# A nanobody against YwzG

An arginine on a strand of YwzG, a bacterial DNA-binding protein, offers a binder both a positive charge and a long stem to lean on. Nearby lie a proline and a phenylalanine, a polar loop and a charged helix. All structures and binding effects described here come from computation rather than measurement.

Target: MPKPKNDVLQGTLTLLVLRALEAAGPLHGYAITSHIQRVSADLLRVEEGSLYPALHRMEDEGWLRSAWGTTEKNRQARFYSLTAEGRRQLGVERESWARLTKGVGRALRYT

Starting nanobody: EVQLVESGGGTVQPGGSLRLSCEVSGTGFSVKIMGWDRQAPGKQRELVATISSDGRIRYADSVKGRFAISRDKDKNTVYLEMNNLKPEDTAVYYCDVFAIYYGTDRATTSWGQGTQVTVSS

A model of the two together, with the target as the first chain:
Amino acid sequence: MPKPKNDVLQGTLTLLVLRALEAAGPLHGYAITSHIQRVSADLLRVEEGSLYPALHRMEDEGWLRSAWGTTEKNRQARFYSLTAEGRRQLGVERESWARLTKGVGRALRYT
Amino acid sequence: EVQLVESGGGTVQPGGSLRLSCEVSGTGFSVKIMGWDRQAPGKQRELVATISSDGRIRYADSVKGRFAISRDKDKNTVYLEMNNLKPEDTAVYYCDVFAIYYGTDRATTSWGQGTQVTVSS
């Protein structure tokens, strides 16, 4: 069985975040990483050092919106939600991933 | 539970005006962002305008200068004033709310049933 790195590949983090928020609704940052790890059966791990810069960029693009809230542990956290543009971008990211995986698959067959 | 009621849609001629309203009801949550999306037949849903609890406002480029969003803080009600309406503004308009529940990790995005806006000559 292939054992890929636990770390999220460059270029897939946007897709994974958008999908997590589509599937689970609004989440704070730790809940996003926990969701990705859980649904991937721990094959993927998202470092906080990669996550928060990505969330910032995605909000600047208008794909996410966010607000401060208090978690059940009585801590301040930033909750993130998809916008209509974010839902559209998820479609774009899915198509890009499908093309990438098809291309890689073909390249691996010919080597 | 977050509940939403949109109103104010209708049919107008090009250049006309409409005012949409959305009242948010329910308890146990803080409304953080309110706004309007729209979806025209055969098109993807798009952002029209948002207003956050700290007063920050955003508009889609296609409506800047013609639409104005505002919020009545006391009633948890958001308004969309639509002026100089064009046929391309024809769509179902959805009120959309991002809310965070007190004392939990729970947050939600909710939409209303939508209100039809038709701009026809």

Numbering runs sequentially along each chain and follows no antibody scheme. Each variant is built on the best design so far, called the parent, and compared with it. Swaps are always in the nanobody.

## CDR3 and the surface around the target's Pro26

The first variant changes aspartate 105 to asparagine and alanine 107 to glycine. Asp105 rests on the target's His28 and Thr71 and hydrogen-bonds to the backbone of Glu72, despite their like charges. Ala107 lies against the target's Pro26 and Phe79. The variant scores below the parent, with no reliable binding pose. Losing the alanine methyl and loosening the loop may cost more than any relief of repulsion, though the swaps cannot be separated.

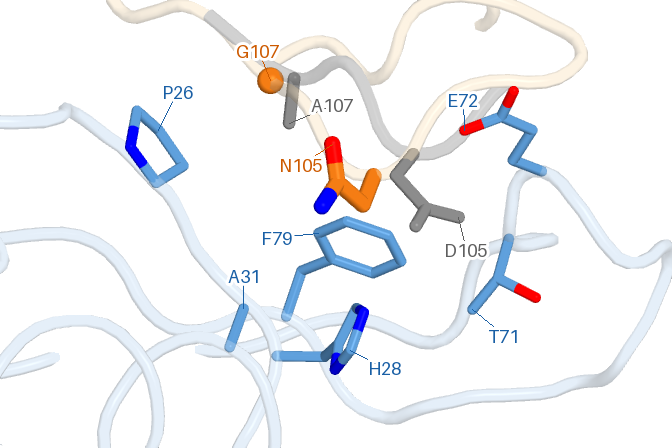
Aspartate 105 to asparagine and alanine 107 to glycine near Pro26, His28, Glu72 and Phe79, with old side chains gray, new ones orange and target residues blue. Each close-up shows one of several predicted models, with close polar atoms joined by dashes; the description keeps to bonds found in a majority of the models.

Another pairs tyrosine 102 to arginine with threonine 108 to valine. Tyr102 has no lasting contact, and Thr108 only grazes the target's Pro26. The result is about level with the parent, which stays. The arginine finds no partner and the valine keeps the same light touch, as suits a side chain shaped like threonine.

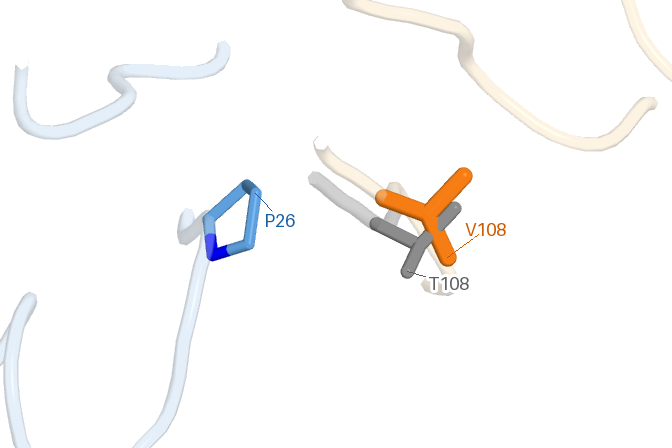
Threonine 108 to valine beside the target's Pro26.

Lysine 32 to asparagine, isoleucine 100 to leucine and alanine 107 to proline come together. Lys32, in CDR1, lies on the target's Ala67 and bonds to the Trp68 backbone. Ile100 covers the target's Ala67, Gly69 and Phe79, and Ala107 its Pro26 and Phe79. By the model, this variant is far less likely to bind, and its placement is uncertain. Shorter reach, altered branching or a constrained backbone could each spoil the fit.

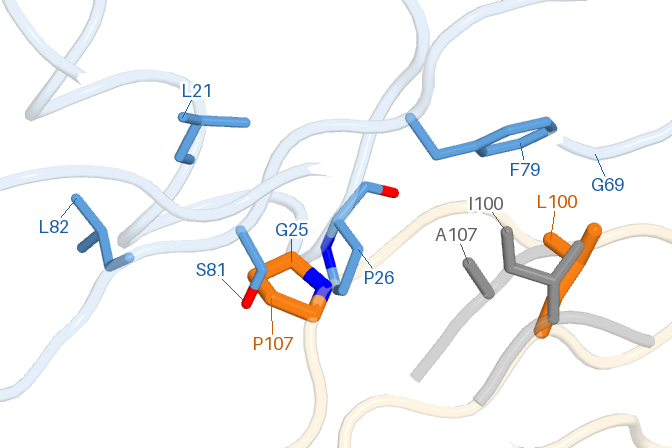
Isoleucine 100 to leucine and alanine 107 to proline, overlaid on the parent's pose near the target's Pro26, Gly69 and Phe79.

## The strand carrying the target's Arg65

The next variant combines aspartate 96 to tyrosine, phenylalanine 98 to histidine and alanine 107 to leucine. Asp96 forms a salt bridge with the target's Arg65. Phe98 spreads over the target's Pro26, Arg65, Ser66, Ala67, Phe79 and Ser81, with Ala107 on the same patch. The variant scores far below the parent and yields no dependable pose. It removes a charge pair, makes the central ring polar and adds bulk, so several causes are plausible.

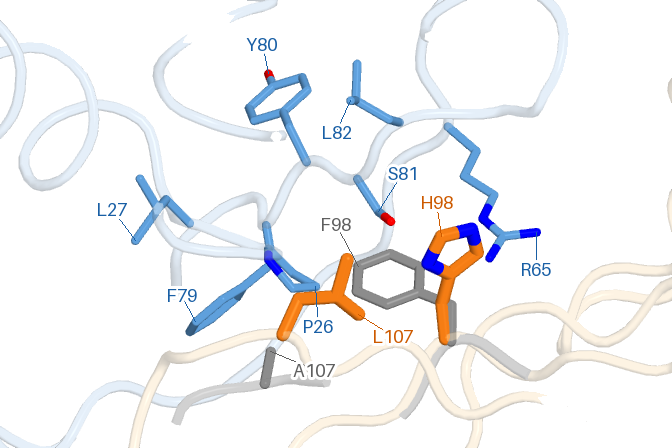
Phenylalanine 98 to histidine and alanine 107 to leucine, overlaid on the parent's pose near the target's Pro26, Arg65 and Phe79.

Aspartate 96 to serine is tried with glycine 103 to tyrosine and aspartate 105 to serine. Asp96 pairs with the target's Arg65, Gly103 brushes its Glu72, and Asp105 meets its His28, Thr71 and Glu72. The model rates binding far less likely and settles on no pose. Both acidic contacts go at once, and tyrosine may resist a bend that glycine allows.

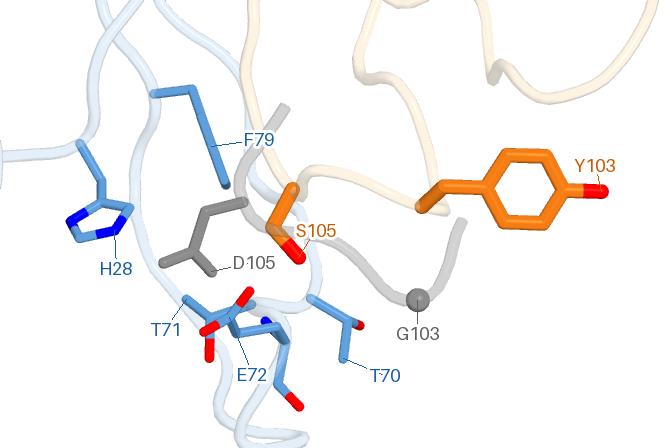
Aspartate 105 to serine and glycine 103 to tyrosine, overlaid on the parent's pose near the target's His28, Thr71 and Glu72.

Isoleucine 33 to tyrosine accompanies threonine 108 to leucine. Ile33 leans on the target's Arg65, while Thr108 skims its Pro26. This pair falls far below the parent, with no trustworthy placement. Both replacements are larger, and crowding by the tyrosine at the target's strand is one possible cause.

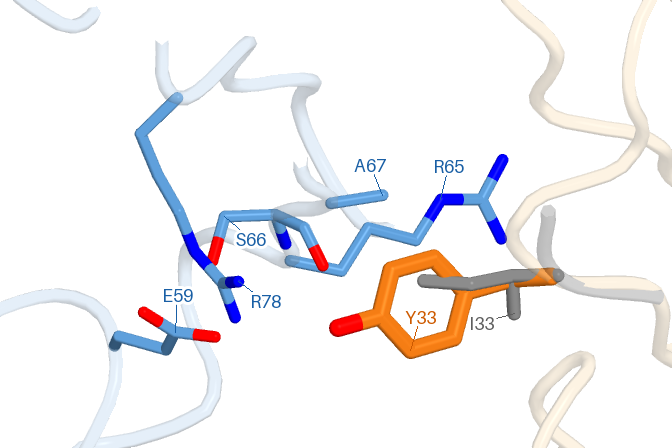
Isoleucine 33 to tyrosine, overlaid on the parent's pose near the target's Arg65, Ser66 and Ala67.

Threonine 50 to glutamate comes with threonine 109 to asparagine. Thr50, in CDR2, has no regular partner, and Thr109 hydrogen-bonds to the target's Ser81. The variant scores above the parent and replaces it. Glu50 forms a salt bridge with the target's Arg65. Asn109 keeps the Ser81 bond and adds others to the target's Arg65 and Leu82 backbone, while Asp105 gains one to the target's His28. The longer polar side chains probably reach partners that threonine cannot, though their separate shares are unknown.

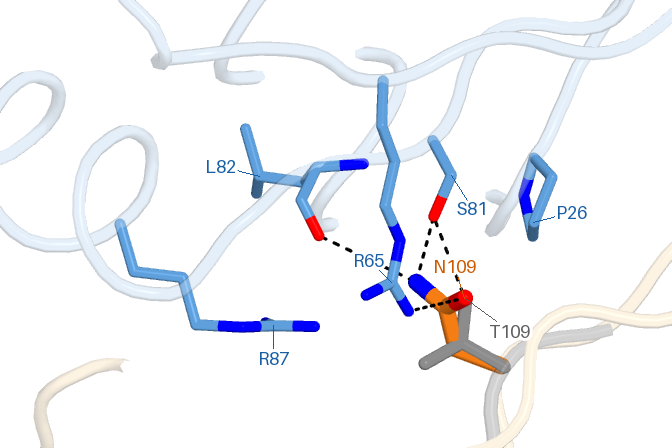
Threonine 109 to asparagine near the target's Arg65, Ser81 and Leu82.

Aspartate 96 to glutamine is a single swap at the original salt bridge to the target's Arg65. The variant is more likely to bind, by the model, and becomes the parent. Gln96 hardly meets the arginine. Elsewhere, the nanobody's Leu47 backbone bonds to the target's Glu85, and its Arg58 bonds to the target's Leu64 backbone, although this brings it near the like-charged Arg65. Asp105 loses its packing on the target's His28. With Glu50 now supplying a counter-charge, a second acid may be unnecessary, and removing it may let the nanobody settle differently.

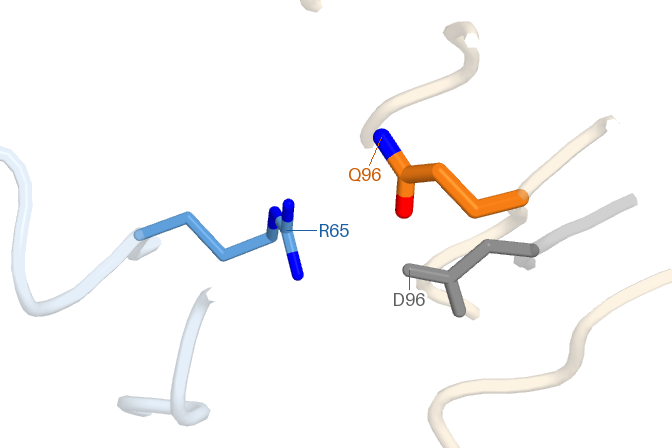
Aspartate 96 to glutamine beside the target's Arg65.

## The edges of the CDR3 contact

Tyrosine 101 to glutamine replaces a ring that only brushes the target's Thr70. The variant scores below the parent. Gln101 has no persistent contact, Asp105 trades its bond to the target's His28 for packing, and Asn109 loses its bond to the target's Arg65. The nanobody's Glu46 also nears the like-charged Glu85 of the target. These scattered shifts suggest that the ring helps to shape the loop.

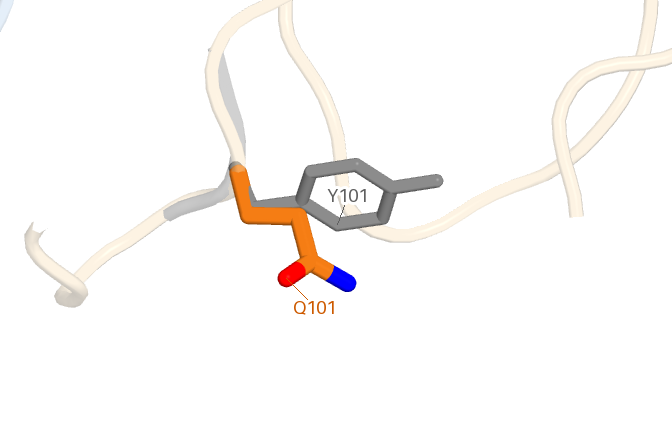
Tyrosine 101 to glutamine, with no target residue close enough to draw.

Threonine 108 to proline alters the light contact with the target's Pro26. Binding becomes far less likely, by the model, and no clear pose emerges. So slight a contact cannot explain this. Proline removes a backbone NH and restricts the chain, which may displace the nanobody's neighbouring Ala107 and Asn109.

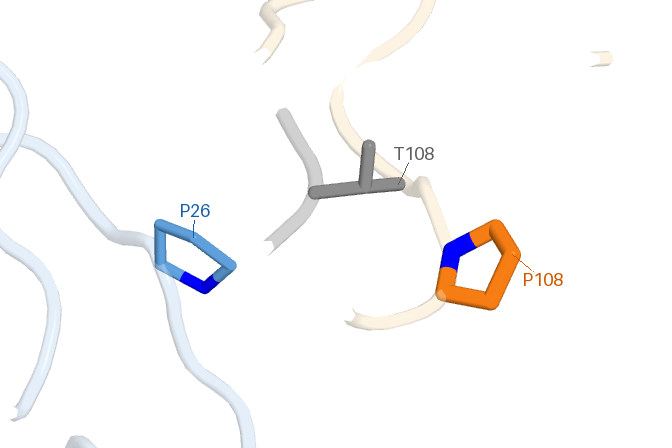
Threonine 108 to proline, overlaid on the parent's pose beside the target's Pro26.

## CDR2 and the centre of the strand face

Arginine 56 to lysine is paired with arginine 58 to tyrosine. Arg56 sits near the target's Arg78, and Arg58 bonds to the target's Leu64 backbone close to Arg65. The variant scores far below the parent. Neither new residue holds a contact, and the Leu47 bond to the target's Glu85 disappears, although Asp105 packs on the target's His28 again. The lost hydrogen bonds may matter more than the easing of like-charge repulsion.

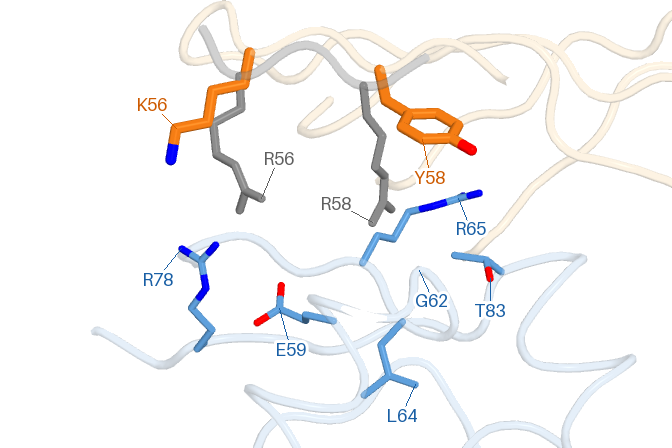
Arginine 58 to tyrosine and arginine 56 to lysine near the target's Leu64, Arg65 and Arg78.

Phenylalanine 98 to isoleucine changes the residue spanning the target's Pro26, Arg65, Ser66, Ala67, Phe79 and Ser81. By the model, this swap alone makes binding far less likely. Ile98 reaches only Arg65 and Ser81 of that set. Asn109 now rests on the target's Pro26 but loses its bond to Arg65, and Arg58 loses its bond to the target's Leu64. Hydrophobicity seems insufficient here without a broad, flat ring.

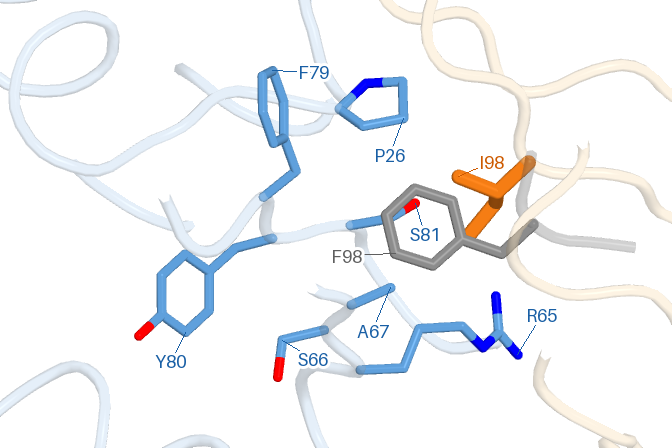
Phenylalanine 98 to isoleucine among the target's Pro26, Arg65, Ala67, Phe79 and Ser81.

## The target's Thr70 to Glu72 stretch

Arginine 58 to histidine, isoleucine 100 to lysine and threonine 104 to glycine are made together. Arg58 bonds to the target's Leu64 backbone, Ile100 covers its Gly69 and Phe79, and Thr104 skims its Thr70, Thr71 and Glu72. The variant lands far below the parent, without a reliable pose. A charge on a nonpolar patch, shorter reach at 58 and a looser loop could all contribute.

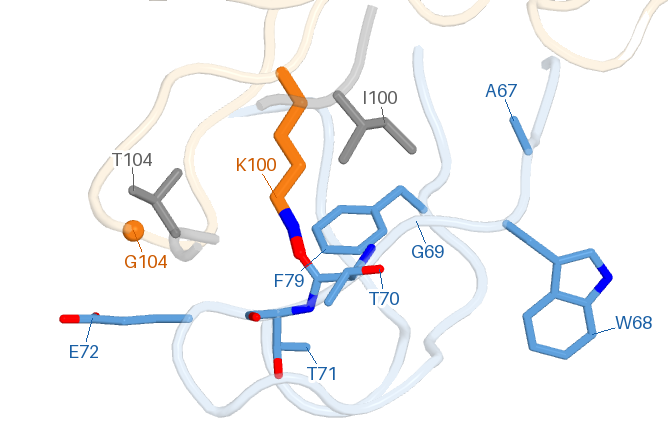
Isoleucine 100 to lysine and threonine 104 to glycine near the target's Gly69, Thr71, Glu72 and Phe79.

Threonine 104 to serine removes a methyl from a residue in glancing contact with the target's Thr70, Thr71 and Glu72. The variant is about as likely to bind as the parent, by the model, and is not carried forward. Serine keeps those faint contacts, though Asn109 loses its bond to the target's Arg65. The methyl appears to add little.

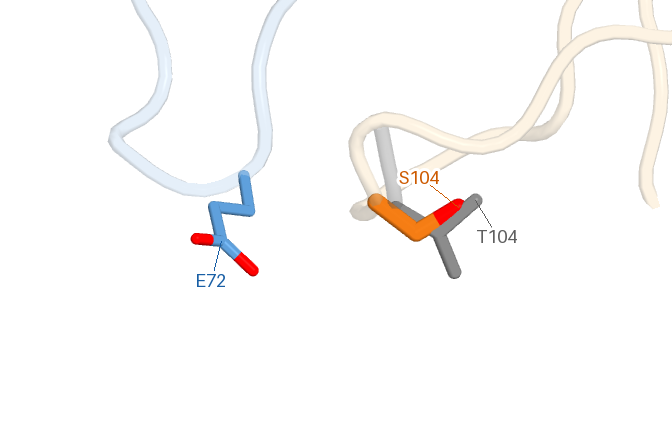
Threonine 104 to serine beside the target's Glu72.

Arginine 58 to threonine joins aspartate 105 to leucine. Arg58 bonds to the target's Leu64 backbone, while Asp105 bonds to its His28 and Glu72 backbone and rests on Thr71 and Glu72. This variant scores far below the parent and cannot be placed with confidence. Threonine is probably too short for the arginine's bond, and a leucine side chain cannot hydrogen-bond at all.

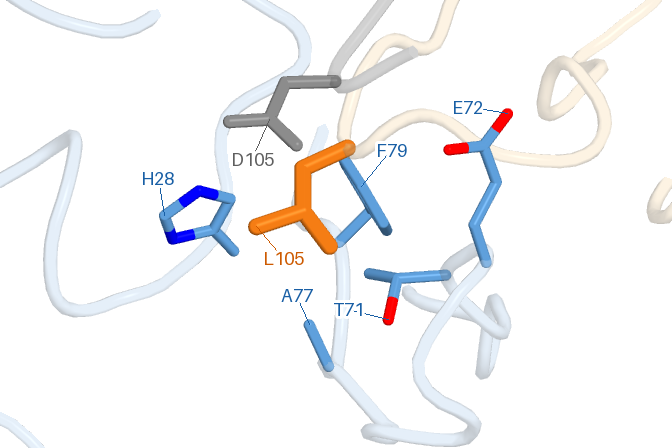
Aspartate 105 to leucine near the target's His28, Thr71 and Glu72.

## The flanks of the target's Arg65

Isoleucine 33 to threonine, glutamine 96 to leucine and threonine 108 to valine form another variant. Ile33 rests on the target's Arg65, Gln96 grazes it, and Thr108 grazes the target's Pro26. The variant scores above the parent and takes its place. All three new residues keep much the same contacts, and Asn109 shows the bond to the target's Leu82 backbone seen when it was introduced. The contacts do little to explain the gain, and no single swap can be credited.

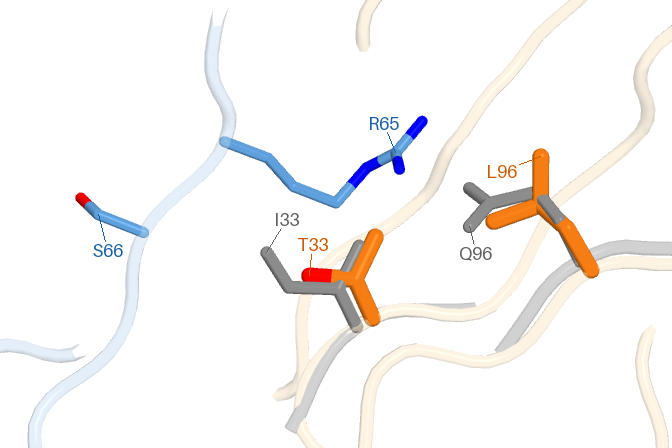
Isoleucine 33 to threonine and glutamine 96 to leucine near the target's Arg65 and Ser66.

## What the target asks of a binder

The best design carries Thr33, Glu50, Leu96, Val108 and Asn109. It scores far above the starting nanobody, and its predicted interface is confident.

Best design: EVQLVESGGGTVQPGGSLRLSCEVSGTGFSVKTMGWDRQAPGKQRELVAEISSDGRIRYADSVKGRFAISRDKDKNTVYLEMNNLKPEDTAVYYCLVFAIYYGTDRAVNSWGQGTQVTVSS

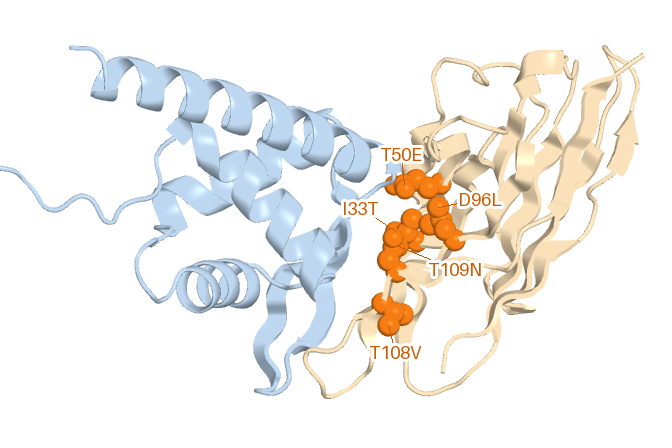
The whole complex, with the target pale blue, the nanobody pale orange and side chains that differ from the start as orange spheres.

The predictions favor phenylalanine at nanobody position 98, covering the target's strand face, with Ile100 and the small Ala107 completing the nonpolar contact around the target's Phe79. Around the target's Arg65, they favor an acid at 50, an amide at 109 and a compact side chain at 33. With Glu50 present, position 96 does better uncharged.

At the rim, the favored design keeps Asp105 for the target's His28 and Glu72 backbone, and Arg58 for its Leu64 backbone. Lys32 bonds to the target's Trp68 backbone, while framework residues Gln44, Arg45 and Leu47 meet the helix bearing the target's Glu85 and Arg88. Support for the residues at 32, 33, 50, 58, 100, 105, 107 and 109 comes only from combined swaps.

Single swaps argue against isoleucine at 98, proline at 108 and glutamine at 101. The predictions also discourage removing Arg58 or Asp105 merely because a like charge is near, since both make hydrogen bonds and every variant replacing either scores below its parent.